Mutating a nanobody against a NUDIX domain protein

Target, a NUDIX domain-containing protein from Acidimicrobiia (possibly one domain of it): MPEPCVGAVLLWDGALLLVKRGQEPGIGQWSLPGGRLEPQEAWQDGVEREVQEETGLKVNCGEFVGWVERSVAGHRYLIADFFVTTEDPSGATPGDDAGDLTFVDPEQIKSLELTAGLEEFLFQHSVLTP

Starting nanobody: QVQLVESGGSLVQPGGSLRLSCAASGRTFSTYSMGWFRQAPGKEREFVAAINWSGDSTNYADSAKGRFTLSRDNTKNTVYLQMNSLKPDDTAVYYCAAARLFSTRLSEALVKYWGQGTQVTVSS

Modelled complex:
């Protein structure tokens, strides 16, 4: 049974919020804010909680973006990604487990080492555009 | 759109001091880490110093540590680079830089906006 996870797509002034992984696997790589759902937690509540934990930002969950399925070391994860909005991005700071954060412009995203499959997902769902 | 305007570059004698300023236009200044790079003739542009967007953390290149101090005033949208004990090797065009990166590990590739540069010349 895949573990249910959530991820957040936050665009602010055209720039995408990413967090730098502070723990293995993929330490030093950039990903969407997100994580595992808690027991009986609604998906939308989970994405808002994870963004606050990882970045300190208060966000509102918006439209569903898409699903990502991943397998790591024999564990399967099913990730639901949602657009989120914030009223004020200026309070963003990396949470305990994140090494850094950025609002990266699309033209600069290739300067970042992203977690596997993230760039393709963002392009597929038109979060990145040519 | 953000514009960065440097000022304060001058000719000084070795051992002298200068203060560079970088004024930013735009309402998003508080979500940018700010820094300075420099480029000497015939050399690649190199990192000098960066300050995170809250202003509570700074990072300096080894060549700048102990001699340069970077600060920011978010109410004036300005960063300042105080340069003391200047050496001929500090001669360069100094560029203000802004990136939407929380940390002070400001890489040139993540710089969103560059200033036009201000010339610092250290010569006897």
């Amino acid at each position: 049974m895949p573990e249910p996870c959530v991820g957040a797509v936050l665009l602010w002034d055209g720039a995408l919020l990413l967090v730098k992984r502070g723990q293995e696997p993929g330490i030093g790589q950039w990903s969407l804010p997100g994580g595992r759902l808690e027991p009986q937690e609604a998906w939308q509540d989970g994405v808002e909680r994870e963004v606050q934990e990882e970045t300190g930002l208060k966000v509102n969950c918006g439209e569903f973006v898409g699903w990502v399925e991943r397998s790591v070391a024999g564990h399967r994860y099913l990730i639901a990604d949602f657009f989120v909005t914030t009223e004020d991005p200026s309070g963003a700071t990396p949470g305990d487990d994140a090494g850094d954060l950025t609002f990266v412009d699309p033209e600069q995203i290739k300067s970042l080492e992203l977690t596997a499959g993230l760039e393709e997902f963002l392009f597929q769902h038109s979060v990145l555009t040519p | 759109q953000v514009q960065l305007v440097e000022s304060g570059g001058s000719l000084v004698q070795p051992g002298g001091s200068l203060r560079l300023s970088c004024a930013a236009s735009g309402r998003t200044f508080s979500t940018y880490s700010m820094g300075w790079f420099r480029q000497a003739p015939g050399k690649e542009r190199e990192f000098v110093a960066a300050i995170n967007w809250s202003g509570d953390s700074t990072n300096y290149a080894d060549s700048a540590k102990g001699r340069f101090t970077l600060s920011r005033d978010n109410t004036k949208n300005t960063v300042y680079l105080q340069m003391n004990s200047l050496k001929p090797d500090d001669t360069a065009v100094y560029y203000c830089a802004a990136a939407r990166l929380f940390s002070t590990r400001l890489s040139e590739a993540l710089v969103k906006y560059w200033g036009q540069g201000t010339q610092v010349t250290v010569s006897s």

The site spans the target's strand D100 to V104, its loop P89 to P94, and nearby residues including W30, D105 and helical Q108. The nanobody's CDR3 pairs with the strand through backbone hydrogen bonds, while CDR1 and CDR2 meet the loop. Numbering is sequential along each chain, not by an antibody scheme. All structures and binding effects are computed, not measured, and may be mistaken.

The first design changes Y to F at position 32 and S to P at position 107. It scores above the start and is carried forward. Neither position holds a steady target contact before or after, so the effect may be indirect, perhaps through loop shape. Nearby, binder S30 replaces T31 against target S90, and T31 gains packing on target F103.

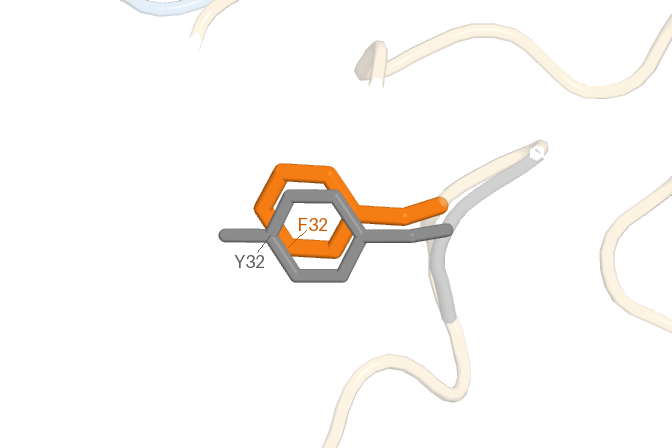
Y to F at position 32, old side chain gray and new orange; target residues, blue in close-ups, are too distant to appear. These views use one predicted model apiece and draw its polar contacts as dashes; the description keeps to bonds found in a majority of the models.

Changing T to V at position 31 and R to P at position 100 is predicted to boost binding, and both mutations stay. V31 keeps threonine's contacts with target P89 and F103, a nonpolar patch that plausibly suits valine. P100 gives up salt bridges to target D13 and D105 but still rests against target F103 and hydrogen bonds to the strand. Proline may stiffen CDR3 usefully, though neither mutation is tested alone.

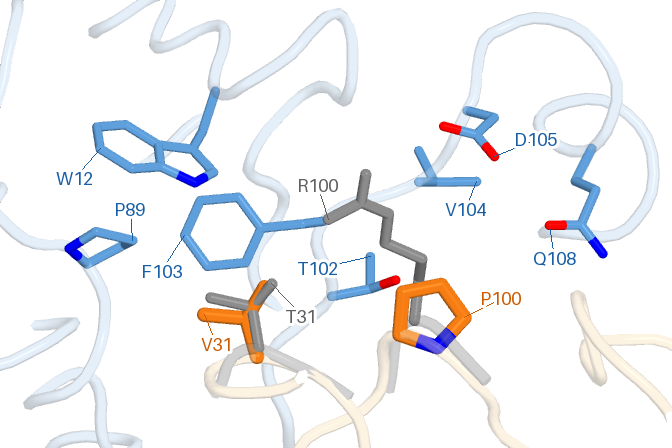
T to V at position 31 and R to P at position 100, with target P89, T102, F103 and D105.

With P to I at position 100 and F to S at position 102, predicted binding is far weaker than for the best design so far. No reliable pose emerges. Binder F102 had packed against target T93, P94 and L101, a surface that small, polar serine probably cannot cover.

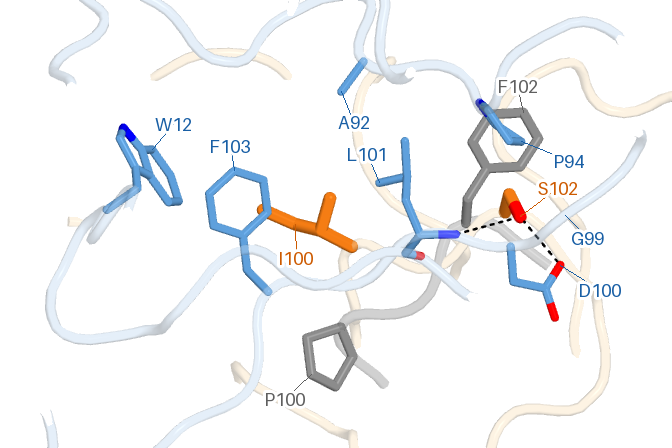
P to I at position 100 and F to S at position 102, with target P94, L101 and F103.

P to M at position 100 with L to K at position 110 greatly underperforms in silico, leaving the placement uncertain. The pair removes proline's backbone constraint and puts a charge where leucine lay against target S111 and L112. Either could be costly.

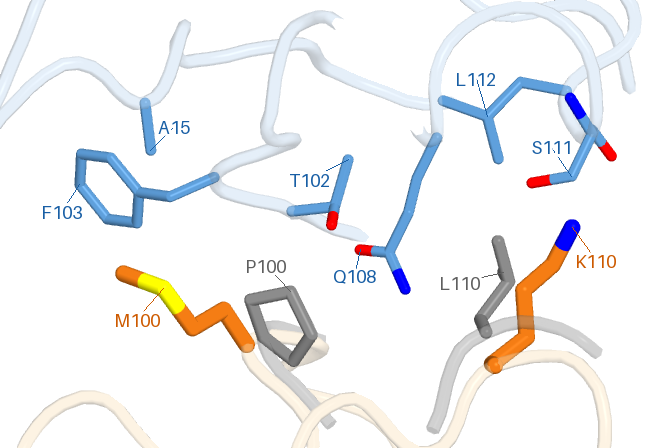
P to M at position 100 and L to K at position 110, with target F103, S111 and L112.

The next design, S to P at position 30 and F to L at position 102, scores far below the best so far and has no dependable pose. Proline might distort CDR1 where serine touched target S90. Leucine, though hydrophobic, lacks the flat ring that met target P94.

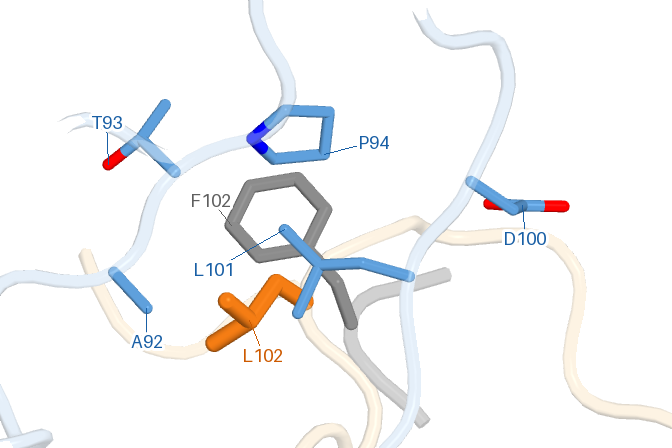
F to L at position 102, with target T93, P94 and L101.

W to L at position 53 and P to R at position 100 give a far poorer predicted binder that cannot be placed confidently. Binder W53 had packed against target A92, L101 and F103 and hydrogen bonded to the A92 backbone, a bond leucine's side chain cannot make. Earlier designs tolerate arginine at position 100, so suspicion falls more on losing tryptophan.

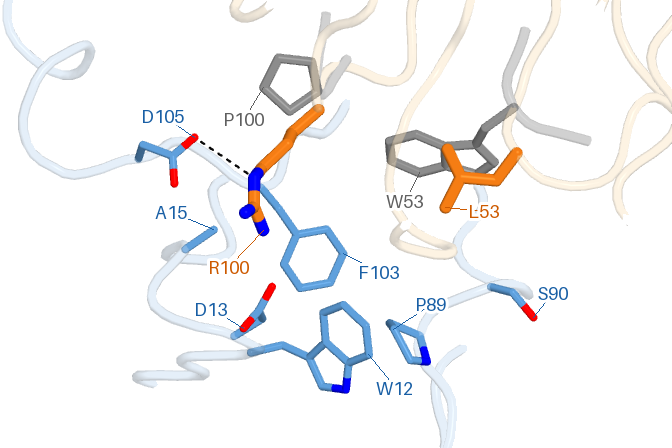
W to L at position 53 and P to R at position 100, with target D13, P89, F103 and D105.

Mutating V to W at position 31 and V to Q at position 111 is predicted to diminish binding sharply. Tryptophan may be too bulky for valine's place beside target P89 and F103, whereas binder V111 had only grazed target Q108. With no trustworthy pose, this remains a guess.

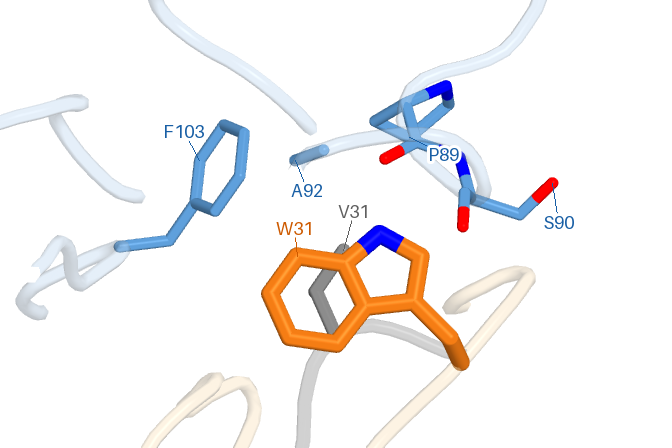
V to W at position 31, with target P89 and F103.

L to A at position 101 with L to I at position 110 scores far below the best design so far, and its pose is unresolved. Alanine removes most of the side chain that lay against target W30 and T102. Isoleucine, branching closer to the backbone, may fit differently beside target S111 and L112.

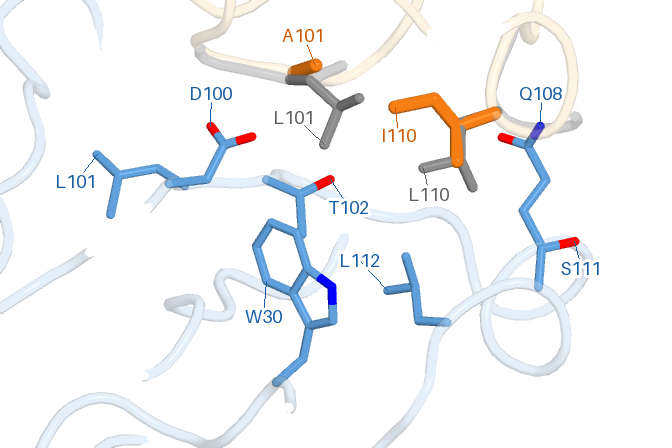
L to A at position 101 and L to I at position 110, with target W30, T102, S111 and L112.

For W to L at position 53 and L to F at position 101, predicted binding is much weaker. The nanobody sits differently, with L53 making no lasting contact. Binder residue 101 leaves target W30 and T102 for A15, F103 and D105, which apparently does not make up for the lost packing.

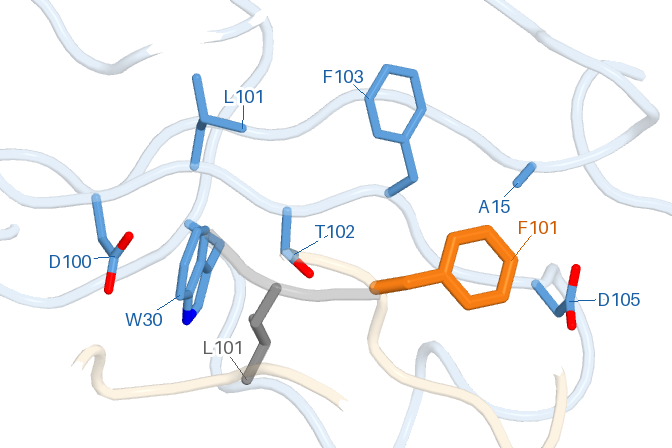
L to F at position 101, with target A15, W30, F103 and D105.

Pairing L to F at position 101 with F to G at position 102 underperforms heavily in silico. In an altered pose, binder F101 meets target A15 and F103, and the backbone at position 102 pairs with target F103 instead of L101. Without a ring at 102 against the target's loop, CDR3 may slip along the strand.

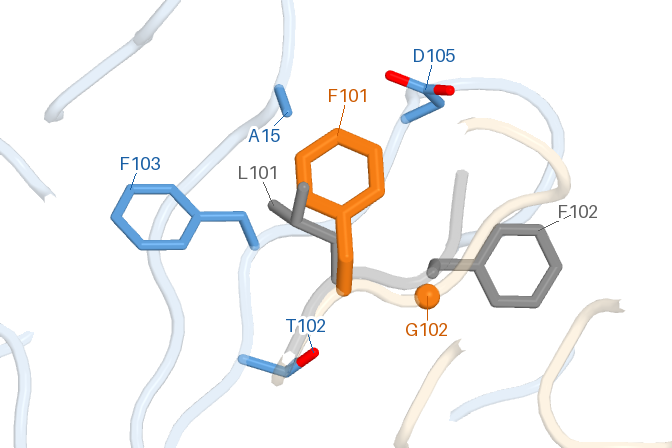
L to F at position 101 and F to G at position 102, with target A15, T102 and F103.

S to H at position 54 with L to I at position 101 outperforms the best design so far in silico and replaces it. Serine had no steady contact, but histidine reaches the target's loop, packing against G91 and hydrogen bonding to T93 and the A92 backbone. I101 keeps target W30 and T102 and adds D100, while binder L110 loses a backbone hydrogen bond to target Q108. Either mutation's new contacts could explain the gain.

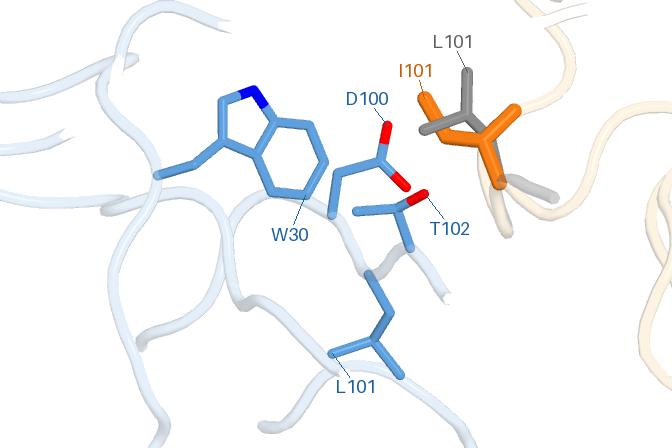
L to I at position 101, with target W30, D100 and T102.

W to N at position 53 and A to L at position 109 make a much poorer predicted binder, with no credible pose. Asparagine can donate a hydrogen bond but probably cannot span target A92, L101 and F103. Leucine adds bulk where alanine's backbone bonded to target Q108.

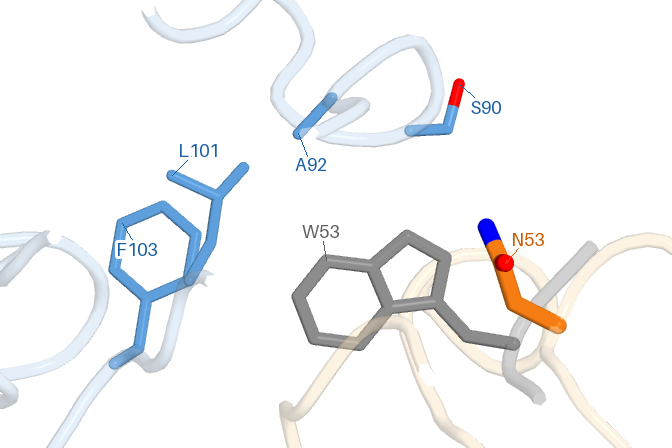
W to N at position 53, with target A92, L101 and F103.

Changing H to L at position 54 and A to Q at position 109 is predicted to diminish binding. Leucine cannot reproduce histidine's hydrogen bonds, which may contribute to a change of pose. L54 now only brushes target S111, and Q109 lies against target W12 instead of bonding to Q108.

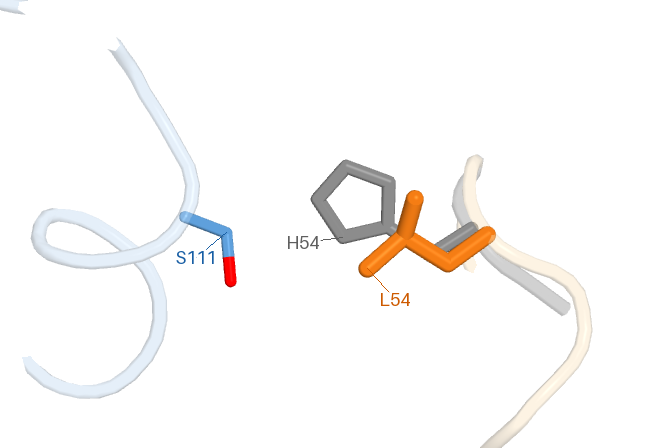
H to L at position 54, with target S111.

With H to Q at position 54 and S to K at position 103, the design scores below the best so far. Glutamine is polar but only skims target G91, A92 and T93. K103 keeps the backbone bond to target D100, packs against it and bonds to the target's G99 backbone, but loses serine's other hydrogen bond to D100. The losses seem to outweigh the gains.

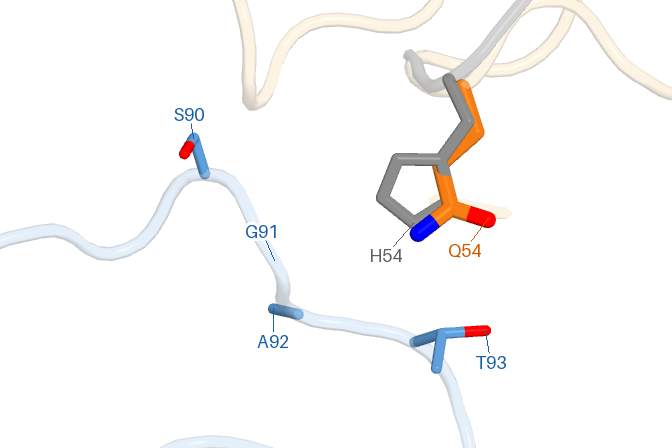
H to Q at position 54, with target G91, A92 and T93.

After F to V at position 102 and L to W at position 110, predicted binding is far weaker. The nanobody shifts, so that V102 pairs with target F103 and D105 rather than L101, and W110 meets target W12, D13, A15 and F103 rather than L112. This again suggests that the ring at 102 holds CDR3 in register.

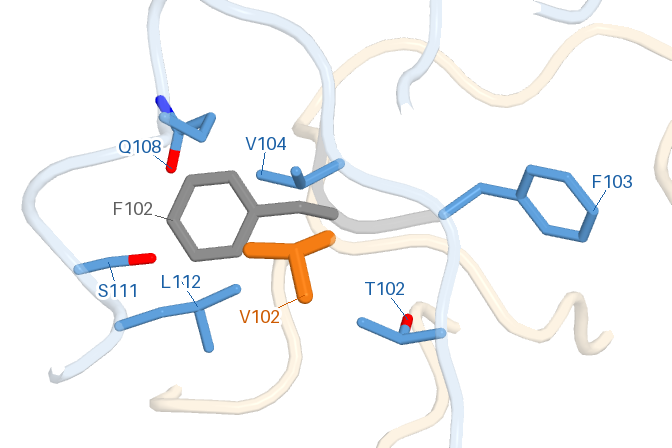
F to V at position 102, with target T102, F103, V104 and L112.

F to N at position 102 with A to N at position 109 strongly underperforms in silico. Both keep their backbone hydrogen bonds, to target L101 and Q108 respectively. However, the ring's packing disappears, and binder I101 and S103 lose contact with target D100. Backbone pairing alone appears insufficient.

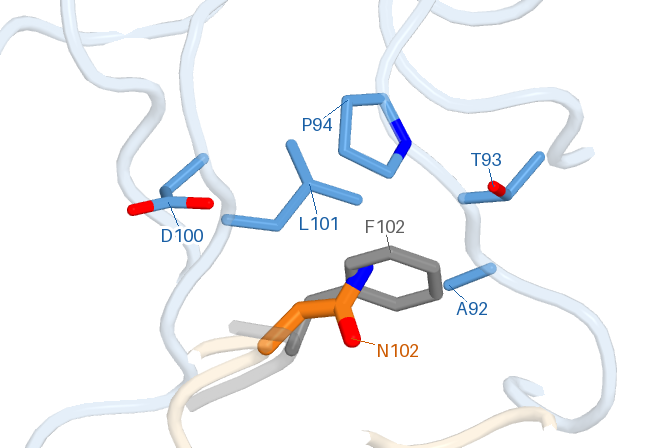
F to N at position 102, with target T93, P94, D100 and L101.

The best design overall carries V31, F32, H54, P100, I101 and P107. It scores far above the start, with moderate confidence in its predicted interface.

Final nanobody: QVQLVESGGSLVQPGGSLRLSCAASGRTFSVFSMGWFRQAPGKEREFVAAINWHGDSTNYADSAKGRFTLSRDNTKNTVYLQMNSLKPDDTAVYYCAAAPIFSTRLPEALVKYWGQGTQVTVSS

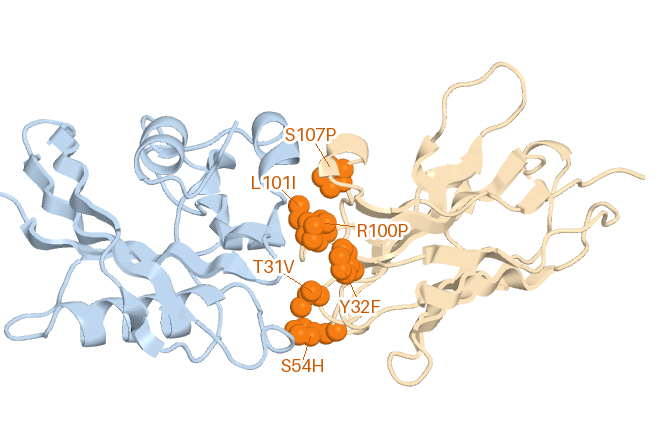
The final complex, target pale blue and nanobody pale orange, with side chains that differ from the start as orange spheres.

The predictions favor a CDR3 paired with the target's strand and supported by two aromatic binder residues: F102 against target T93, P94 and L101, and W53 against target A92, L101 and F103. Every design replacing either scores far lower, though always with a second mutation present. Around them, the favored binder has compact nonpolar side chains, with V31 and P100 on target F103, I101 on target W30 and L110 on target L112. Its polar contacts include H54 to the target's loop, S103 to target D100 and a salt bridge from K112 to target D105. With the same caution about paired mutations, the predictions argue against shrinking the aromatic anchors, replacing H54 with leucine or glutamine, and placing large rings at binder positions 31, 101 or 110.